The target is the epsilon subunit of F0F1 ATP synthase from Terriglobia.

Target sequence: MKLTVWLPTEILLDEEVIRIKAEAQNGWFGMLPRHIDFVTALVPGVLRFQRPGQPEEYLAVDRGILIKCGPDVKISTRNAFRGASLEQLKTEVEKQFREREELEKKARAFEAKLETDLVRRLLEEEKSA

Starting minibinder: SDEIKELKEIMEEAKKILKEHGVKITEEEVSDDGRPKLFVFDIPEEKKDEIFEEIAKKILGKN

Predicted structure:
Amino acid sequence: MKLTVWLPTEILLDEEVIRIKAEAQNGWFGMLPRHIDFVTALVPGVLRFQRPGQPEEYLAVDRGILIKCGPDVKISTRNAFRGASLEQLKTEVEKQFREREELEKKARAFEAKLETDLVRRLLEEEKSA
Amino acid sequence: SDEIKELKEIMEEAKKILKEHGVKITEEEVSDDGRPKLFVFDIPEEKKDEIFEEIAKKILGKN
């Protein structure tokens, strides 16, 4: 089974693996070669994977998509990075991916408010002139 | 929330691209919180890289 992880600028990972696990309670049956093919959206989280003869490895993954086609699993995400500790990666996911996303939403809302306020002030100045 | 809405949009776009390539979707599963979880399909081996790249471009905002 092969795991490929695509970032906008590079292929982060392209490795032969013997299993892939999501951290969700349900697990993912499509994470083995003989499981059905599927597409699913990803939320910020941690994936676990294992290369032949190696201990289990961890990957923090941002929002994206996962496609399983036969023995191939391909992930496309805005950002991802590897780590040695599951618990540390869970903390980094909350800190780096979810906090950044919240800041971006706040910035967009603030910009929209500024644009509205500026238009309103310009209209008020026209009336008073 | 907004995250669930974005995931639904991502999955609908992926579904649309699969259908444009003639890929049939046989099953769709939604998690308990309304988040789209997966849908089942059979992609021809010769088309999988093309379809994946097209879906990835839409989701990552690439043109």

All structures and binding effects described here come from computation rather than measurement.

Given Ile10Leu + Met11Tyr + Val40Leu in the first round, the model expects essentially unaltered binding. Binder residue 10 moves from target Arg63 to Ile65, while Tyr11 gives up methionine's packing on target Val39, Thr40 and Ala41. Leu40 gains a backbone hydrogen bond to target Asp37, but binder Phe39 loses one to Val39, so gains and losses may cancel.

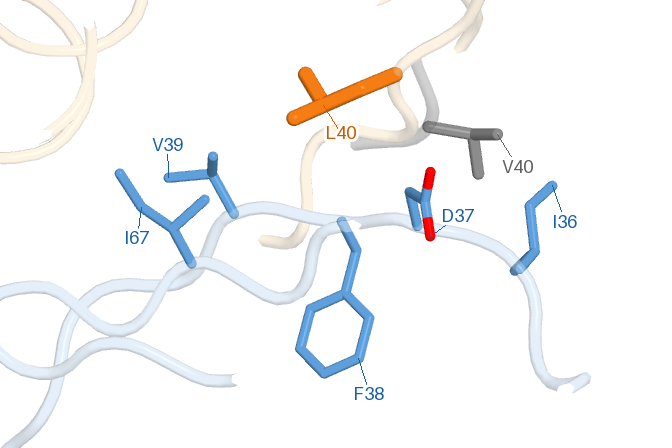
Val40Leu beside target Ile36, Asp37, Phe38 and Val39, with the old side chain gray, the new one orange and target residues blue. In every panel, a dashed line is a polar contact in that particular model; only those that persist from model to model count as bonds in the text.

Computed against the running best, still the starting design, Ala14Trp + Leu60Met is flat for binding. The large indole covers target Val39, Thr40, Ala41 and Ile65, but the pose shifts and binder Met11 loses Thr40 and Ala41. Met60 keeps target Pro8 and Thr77 while leaving Ser76 and Arg78.

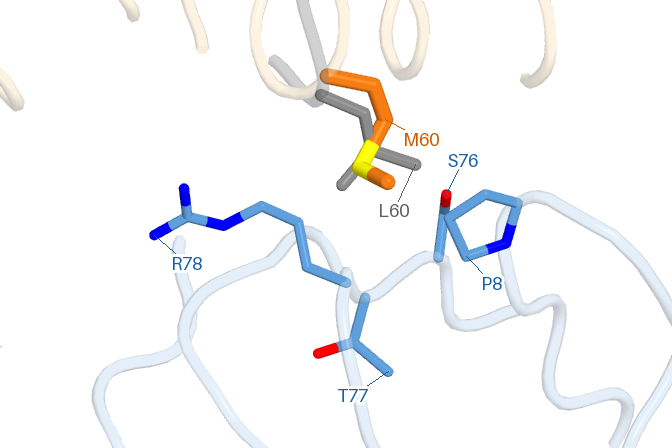
Leu60Met with target Pro8, Ser76, Thr77 and Arg78.

With Leu38Gln + Ile55Val + Lys62Ile, predicted affinity stays put. Gln38 lies against target Phe38 and Thr40 as leucine did. Val55 adds target Ile67 and Ile62 reaches Pro8, without evident benefit.

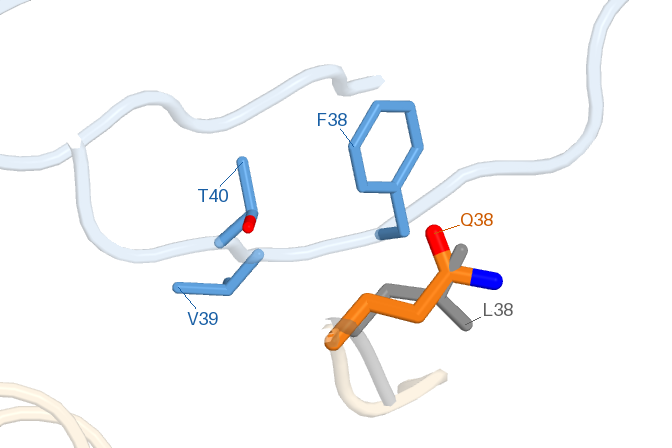
Leu38Gln with target Phe38, Val39 and Thr40.

Given Asp2Tyr + Leu60Gln + Asn63Gln, the model expects improved binding, and this becomes the running best. Gln60 replaces leucine's packing with a hydrogen bond to target Ser76, plausibly a better match for that hydroxyl. Tyr2 only grazes target Lys105, and Gln63 makes no lasting contact. The binder's strand also rearranges its backbone bonds, so the gain cannot be assigned to one substitution.

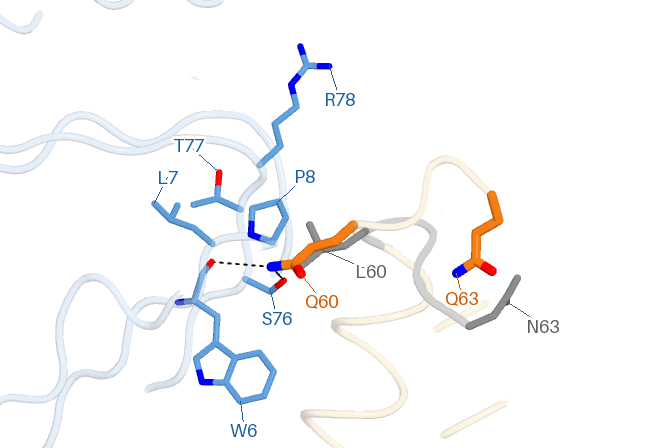
Leu60Gln + Asn63Gln near target Pro8, Ser76, Thr77 and Arg78.

The computed outcome of Glu6Tyr + Phe39His is neutral for binding. Tyr6 rests on target Arg63, giving up a salt bridge there but removing a like charge near Glu101. His39 largely loses phenylalanine's packing on target Ile36 and Phe38.

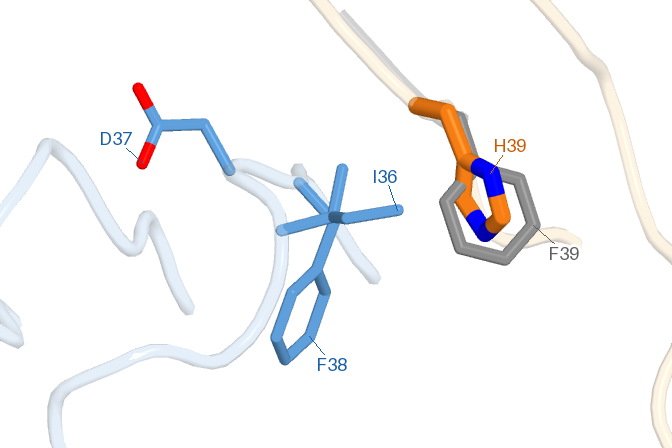
Phe39His with target Ile36, Asp37 and Phe38.

With Glu3Leu + Lys37Leu + Leu38Met, affinity will probably hold steady. Leu3 gains contact with target Arg63. Leu37 lies on target Phe38 and Thr40 as lysine did, suggesting that the charge is dispensable. Met38 preserves the backbone hydrogen bond to target Val39.

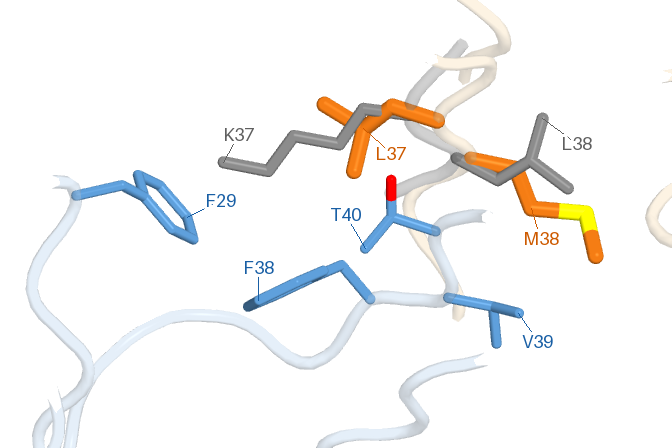
Lys37Leu + Leu38Met with target Phe38, Val39 and Thr40.

Given Phe52Met + Gln60Phe, the model expects diminished binding. Binder Phe52 sits among target Trp6, Ile67, Lys74, Ile75 and Ser76; methionine keeps most of these and adds Ile65, but loses the aromatic partner Trp6. Phe60 lies against target Ser76 without glutamine's hydrogen bond. Either loss could matter.

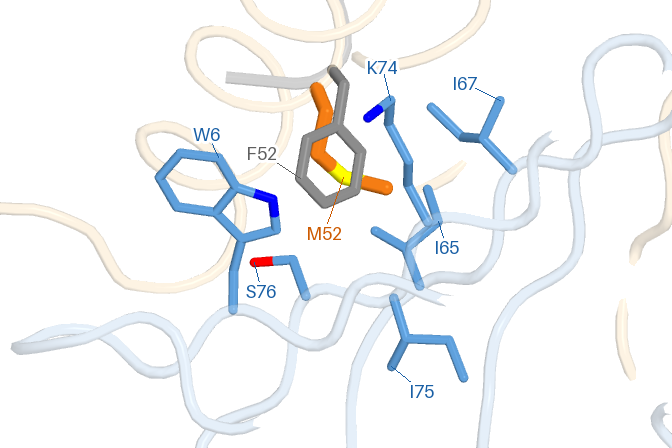
Phe52Met with target Trp6, Ile65, Ile67, Lys74 and Ser76.

Against the running best, Leu7Tyr + Arg35Phe + Phe52Tyr is computed to be negative for binding. Tyr7 and Phe35 both broaden their contacts, but the pose shifts and binder Pro36 loses its hydrogen bond to target Thr40. Tyr52 bonds to the backbone of target Cys69 and leaves Trp6, Ile75 and Ser76, so its hydroxyl may draw the ring out of place.

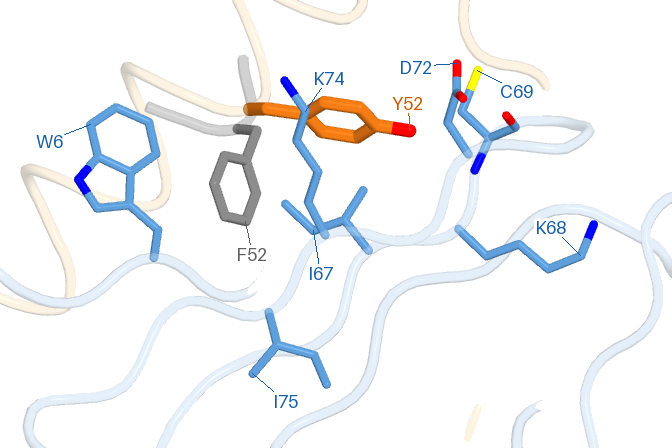
Phe52Tyr with target Trp6, Ile67, Cys69 and Lys74.

With Glu6Asn + Arg35His + Phe52Ile, affinity will probably decrease. Asn6 forfeits the salt bridge to target Arg63, while His35 stays on Val43. The pose again shifts, and Ile52 retains only target Ile67 and Lys74, suggesting that hydrophobicity alone cannot replace the flat ring.

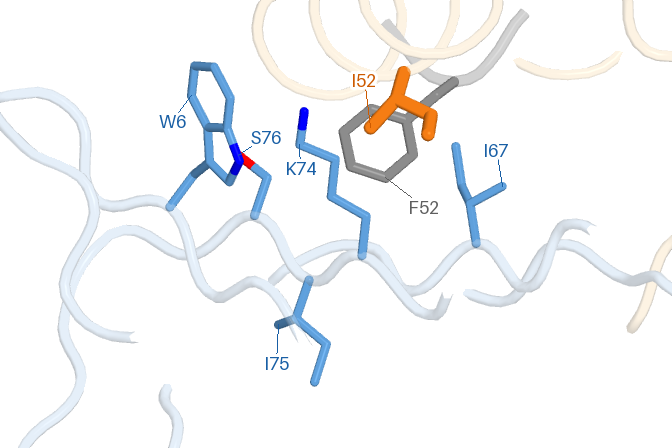
Phe52Ile with target Trp6, Ile67, Lys74, Ile75 and Ser76.

Given Arg35Tyr + Ile55Ser + Lys62Val, the model expects weaker binding. Tyr35 leaves target Val43 and merely brushes Ala41. Small, polar Ser55 abandons target Ile65, and residue 62 remains unengaged. Lost hydrophobic packing is a likely cause.

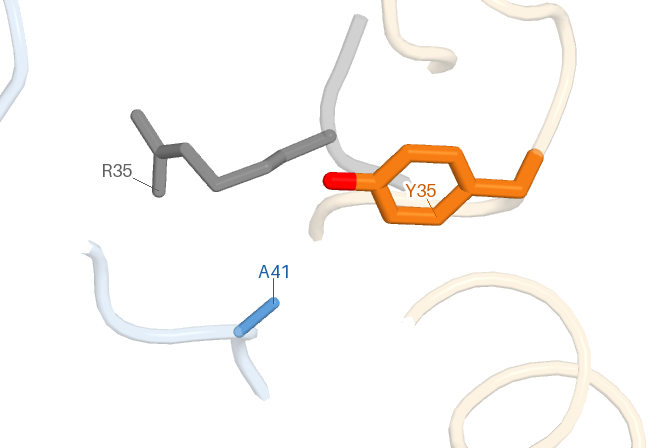
Arg35Tyr near target Ala41, with the old binder superimposed on the new pose.

The computed outcome of Asp33Thr + Lys37Leu + Phe52Met is strongly negative for binding. No reliable pose emerges, leaving no new contacts to interpret. Leu37 was tolerated earlier and binder Asp33 hardly met the target, so suspicion falls on the loss of Phe52, though a loop effect from Thr33 remains possible.

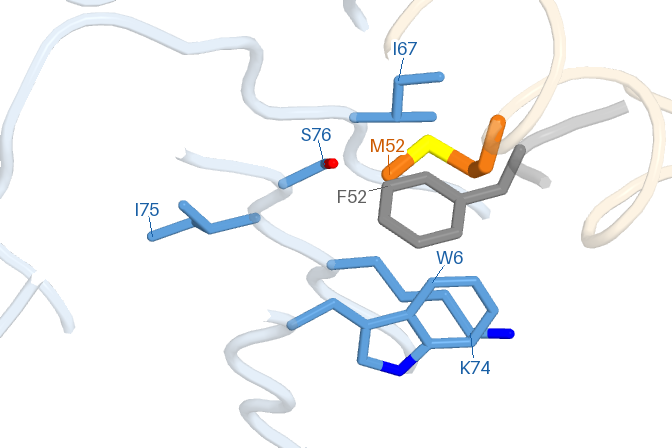
Phe52Met with target Trp6, Ile67, Lys74, Ile75 and Ser76.

With Ile10Met + Glu53Ala + Ala56Ser, affinity will probably increase, and the design becomes the running best. Where isoleucine only skimmed target Ile65, the longer, flexible Met10 settles on Ala41 and Gly64. Ser56 supplies another hydrogen bond to target Ser76, while Ala53 relinquishes Trp6. Binder Tyr2 also bonds to the backbone of target Pro44, so several changes may contribute.

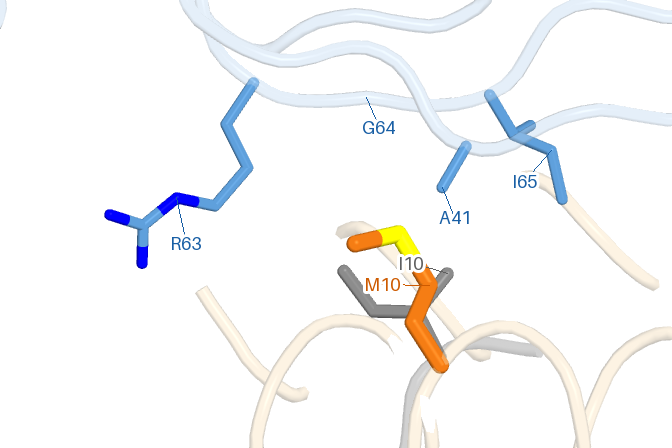
Ile10Met with target Ala41, Arg63, Gly64 and Ile65.

Given Lys37Leu + Ile59Val + Gln60Asn, the model expects much the same binding. Asn60 still hydrogen-bonds to target Ser76, suggesting that a shorter amide can serve. Leu37 has little contact here, residue 59 has none that persists, and binder Tyr2 leaves target Val43 and Pro44.

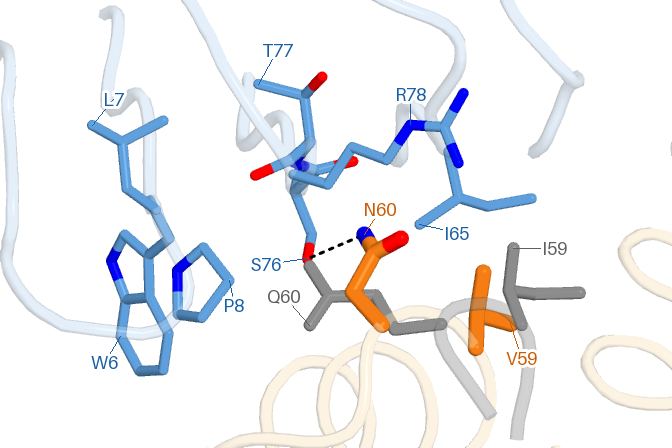
Gln60Asn + Ile59Val with target Pro8, Ile65, Ser76 and Thr77.

Computed against the running best, Glu3Leu + Glu6Ile is positive for binding and is carried forward. Unlike the disengaged glutamate, Leu3 nestles against target Val43, Pro44, Arg63 and Glu101. Ile6 trades the Arg63 salt bridge for packing and removes a negative charge near Glu101. Binder Tyr2 moves onto target Glu101, Glu104 and Lys105. Leu3 came with no gain in an earlier combination, so its value may depend on its neighbors.

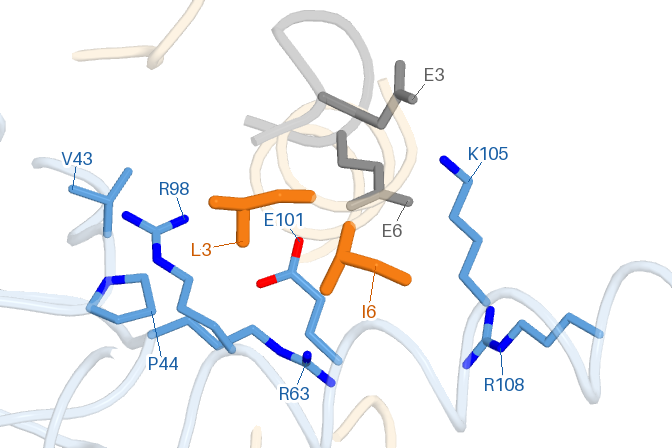
Glu3Leu + Glu6Ile with target Val43, Pro44, Arg63 and Glu101.

With Lys37Leu + Pro44Glu + Phe52Lys, affinity will probably fall sharply. Lys52 forms a salt bridge with target Asp72 but deserts Trp6, Ile67, Ile75 and Ser76; an ion pair seems a poor substitute for that packing. Leu37 makes a backbone bond to target Thr40 as the strand rearranges, and binder residue 44 stays out of contact.

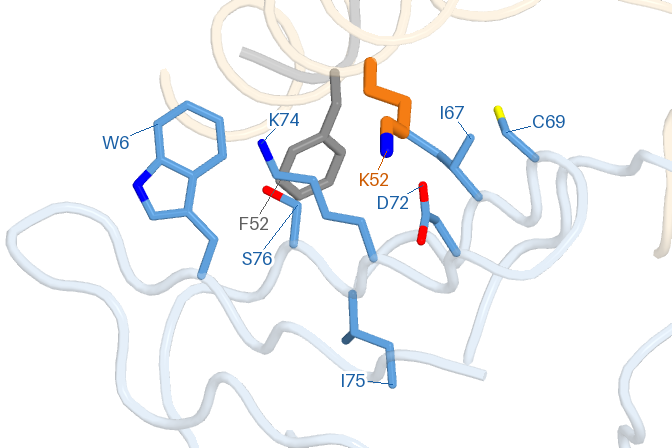
Phe52Lys with target Trp6, Ile67, Cys69, Asp72 and Lys74.

Given Leu38Gln + Lys48Gln + Phe52Gln, the model expects greatly diminished binding and finds no dependable pose. Gln38 was tolerated before. The likelier causes are the loss of the Phe52 ring and of the charge that paired binder Lys48 with target Asp72.

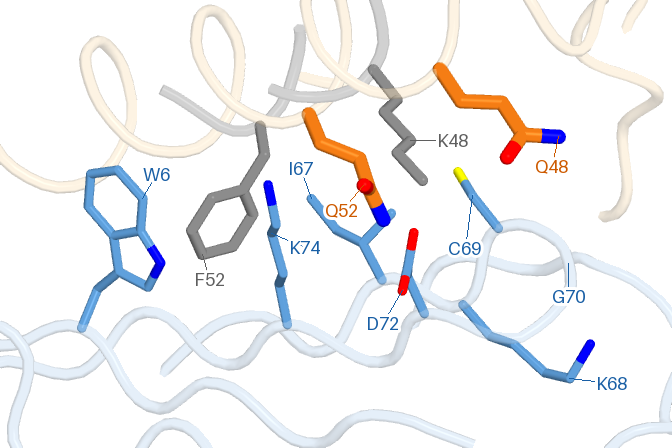
Phe52Gln + Lys48Gln with target Trp6, Ile67, Cys69, Asp72 and Lys74.

The computed outcome of Leu3Tyr + Gln60Met is sharply negative for binding. Bulkier Tyr3 reaches target Phe97 but leaves Val43 and Glu101. Met60 rests against target Ser76 and Thr77 without glutamine's hydrogen bonds to them, and binder Arg35 loses its bond to the backbone of target Ala41. The share of each substitution is unresolved.

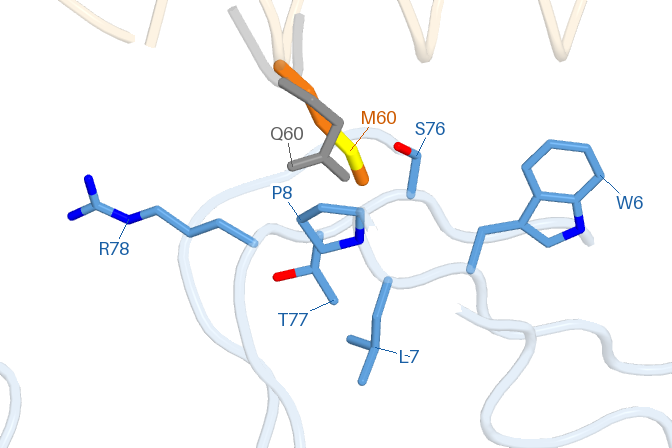
Gln60Met with target Leu7, Pro8, Ser76 and Thr77.

The best design overall carries Asp2Tyr + Glu3Leu + Glu6Ile + Ile10Met + Glu53Ala + Ala56Ser + Leu60Gln + Asn63Gln. It is predicted to bind far better than the start, with a confidently modelled interface.

Final sequence: SYLIKILKEMMEEAKKILKEHGVKITEEEVSDDGRPKLFVFDIPEEKKDEIFAEISKKIQGKQ

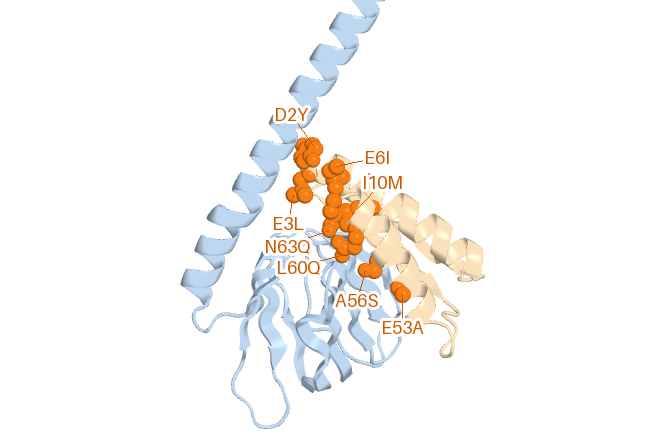
The final complex, with the target pale blue, the binder pale orange and side chains that differ from the start as orange spheres.

On the binder's first helix, the predictions favor leucine at 3 and isoleucine at 6 over glutamates around target Val43, Pro44 and Arg63. Tyr2 lies along the target helix from Glu101 to Arg108, while Leu7, Met10 and Met11 cover Val39 through Leu42, Gly64 and Ile65. The binder strand from 35 to 40 pairs with the target through backbone bonds and accepts some side-chain variation at 37 through 39.

On the second helix, the predictions most consistently favor Phe52 between target Trp6 and Ile67: every design replacing it fares worse, although always with other substitutions present. Beside it, binder Lys48 and Asp49 complement target Asp72 and Lys74. Target Ser76 appears to prefer hydrogen-bonding partners, serine at 56 and an amide at 60. The changes to avoid, each judged only in combination, are replacing Phe52, making 60 nonpolar again, placing a bulky ring at 3, and putting a small polar residue at 55.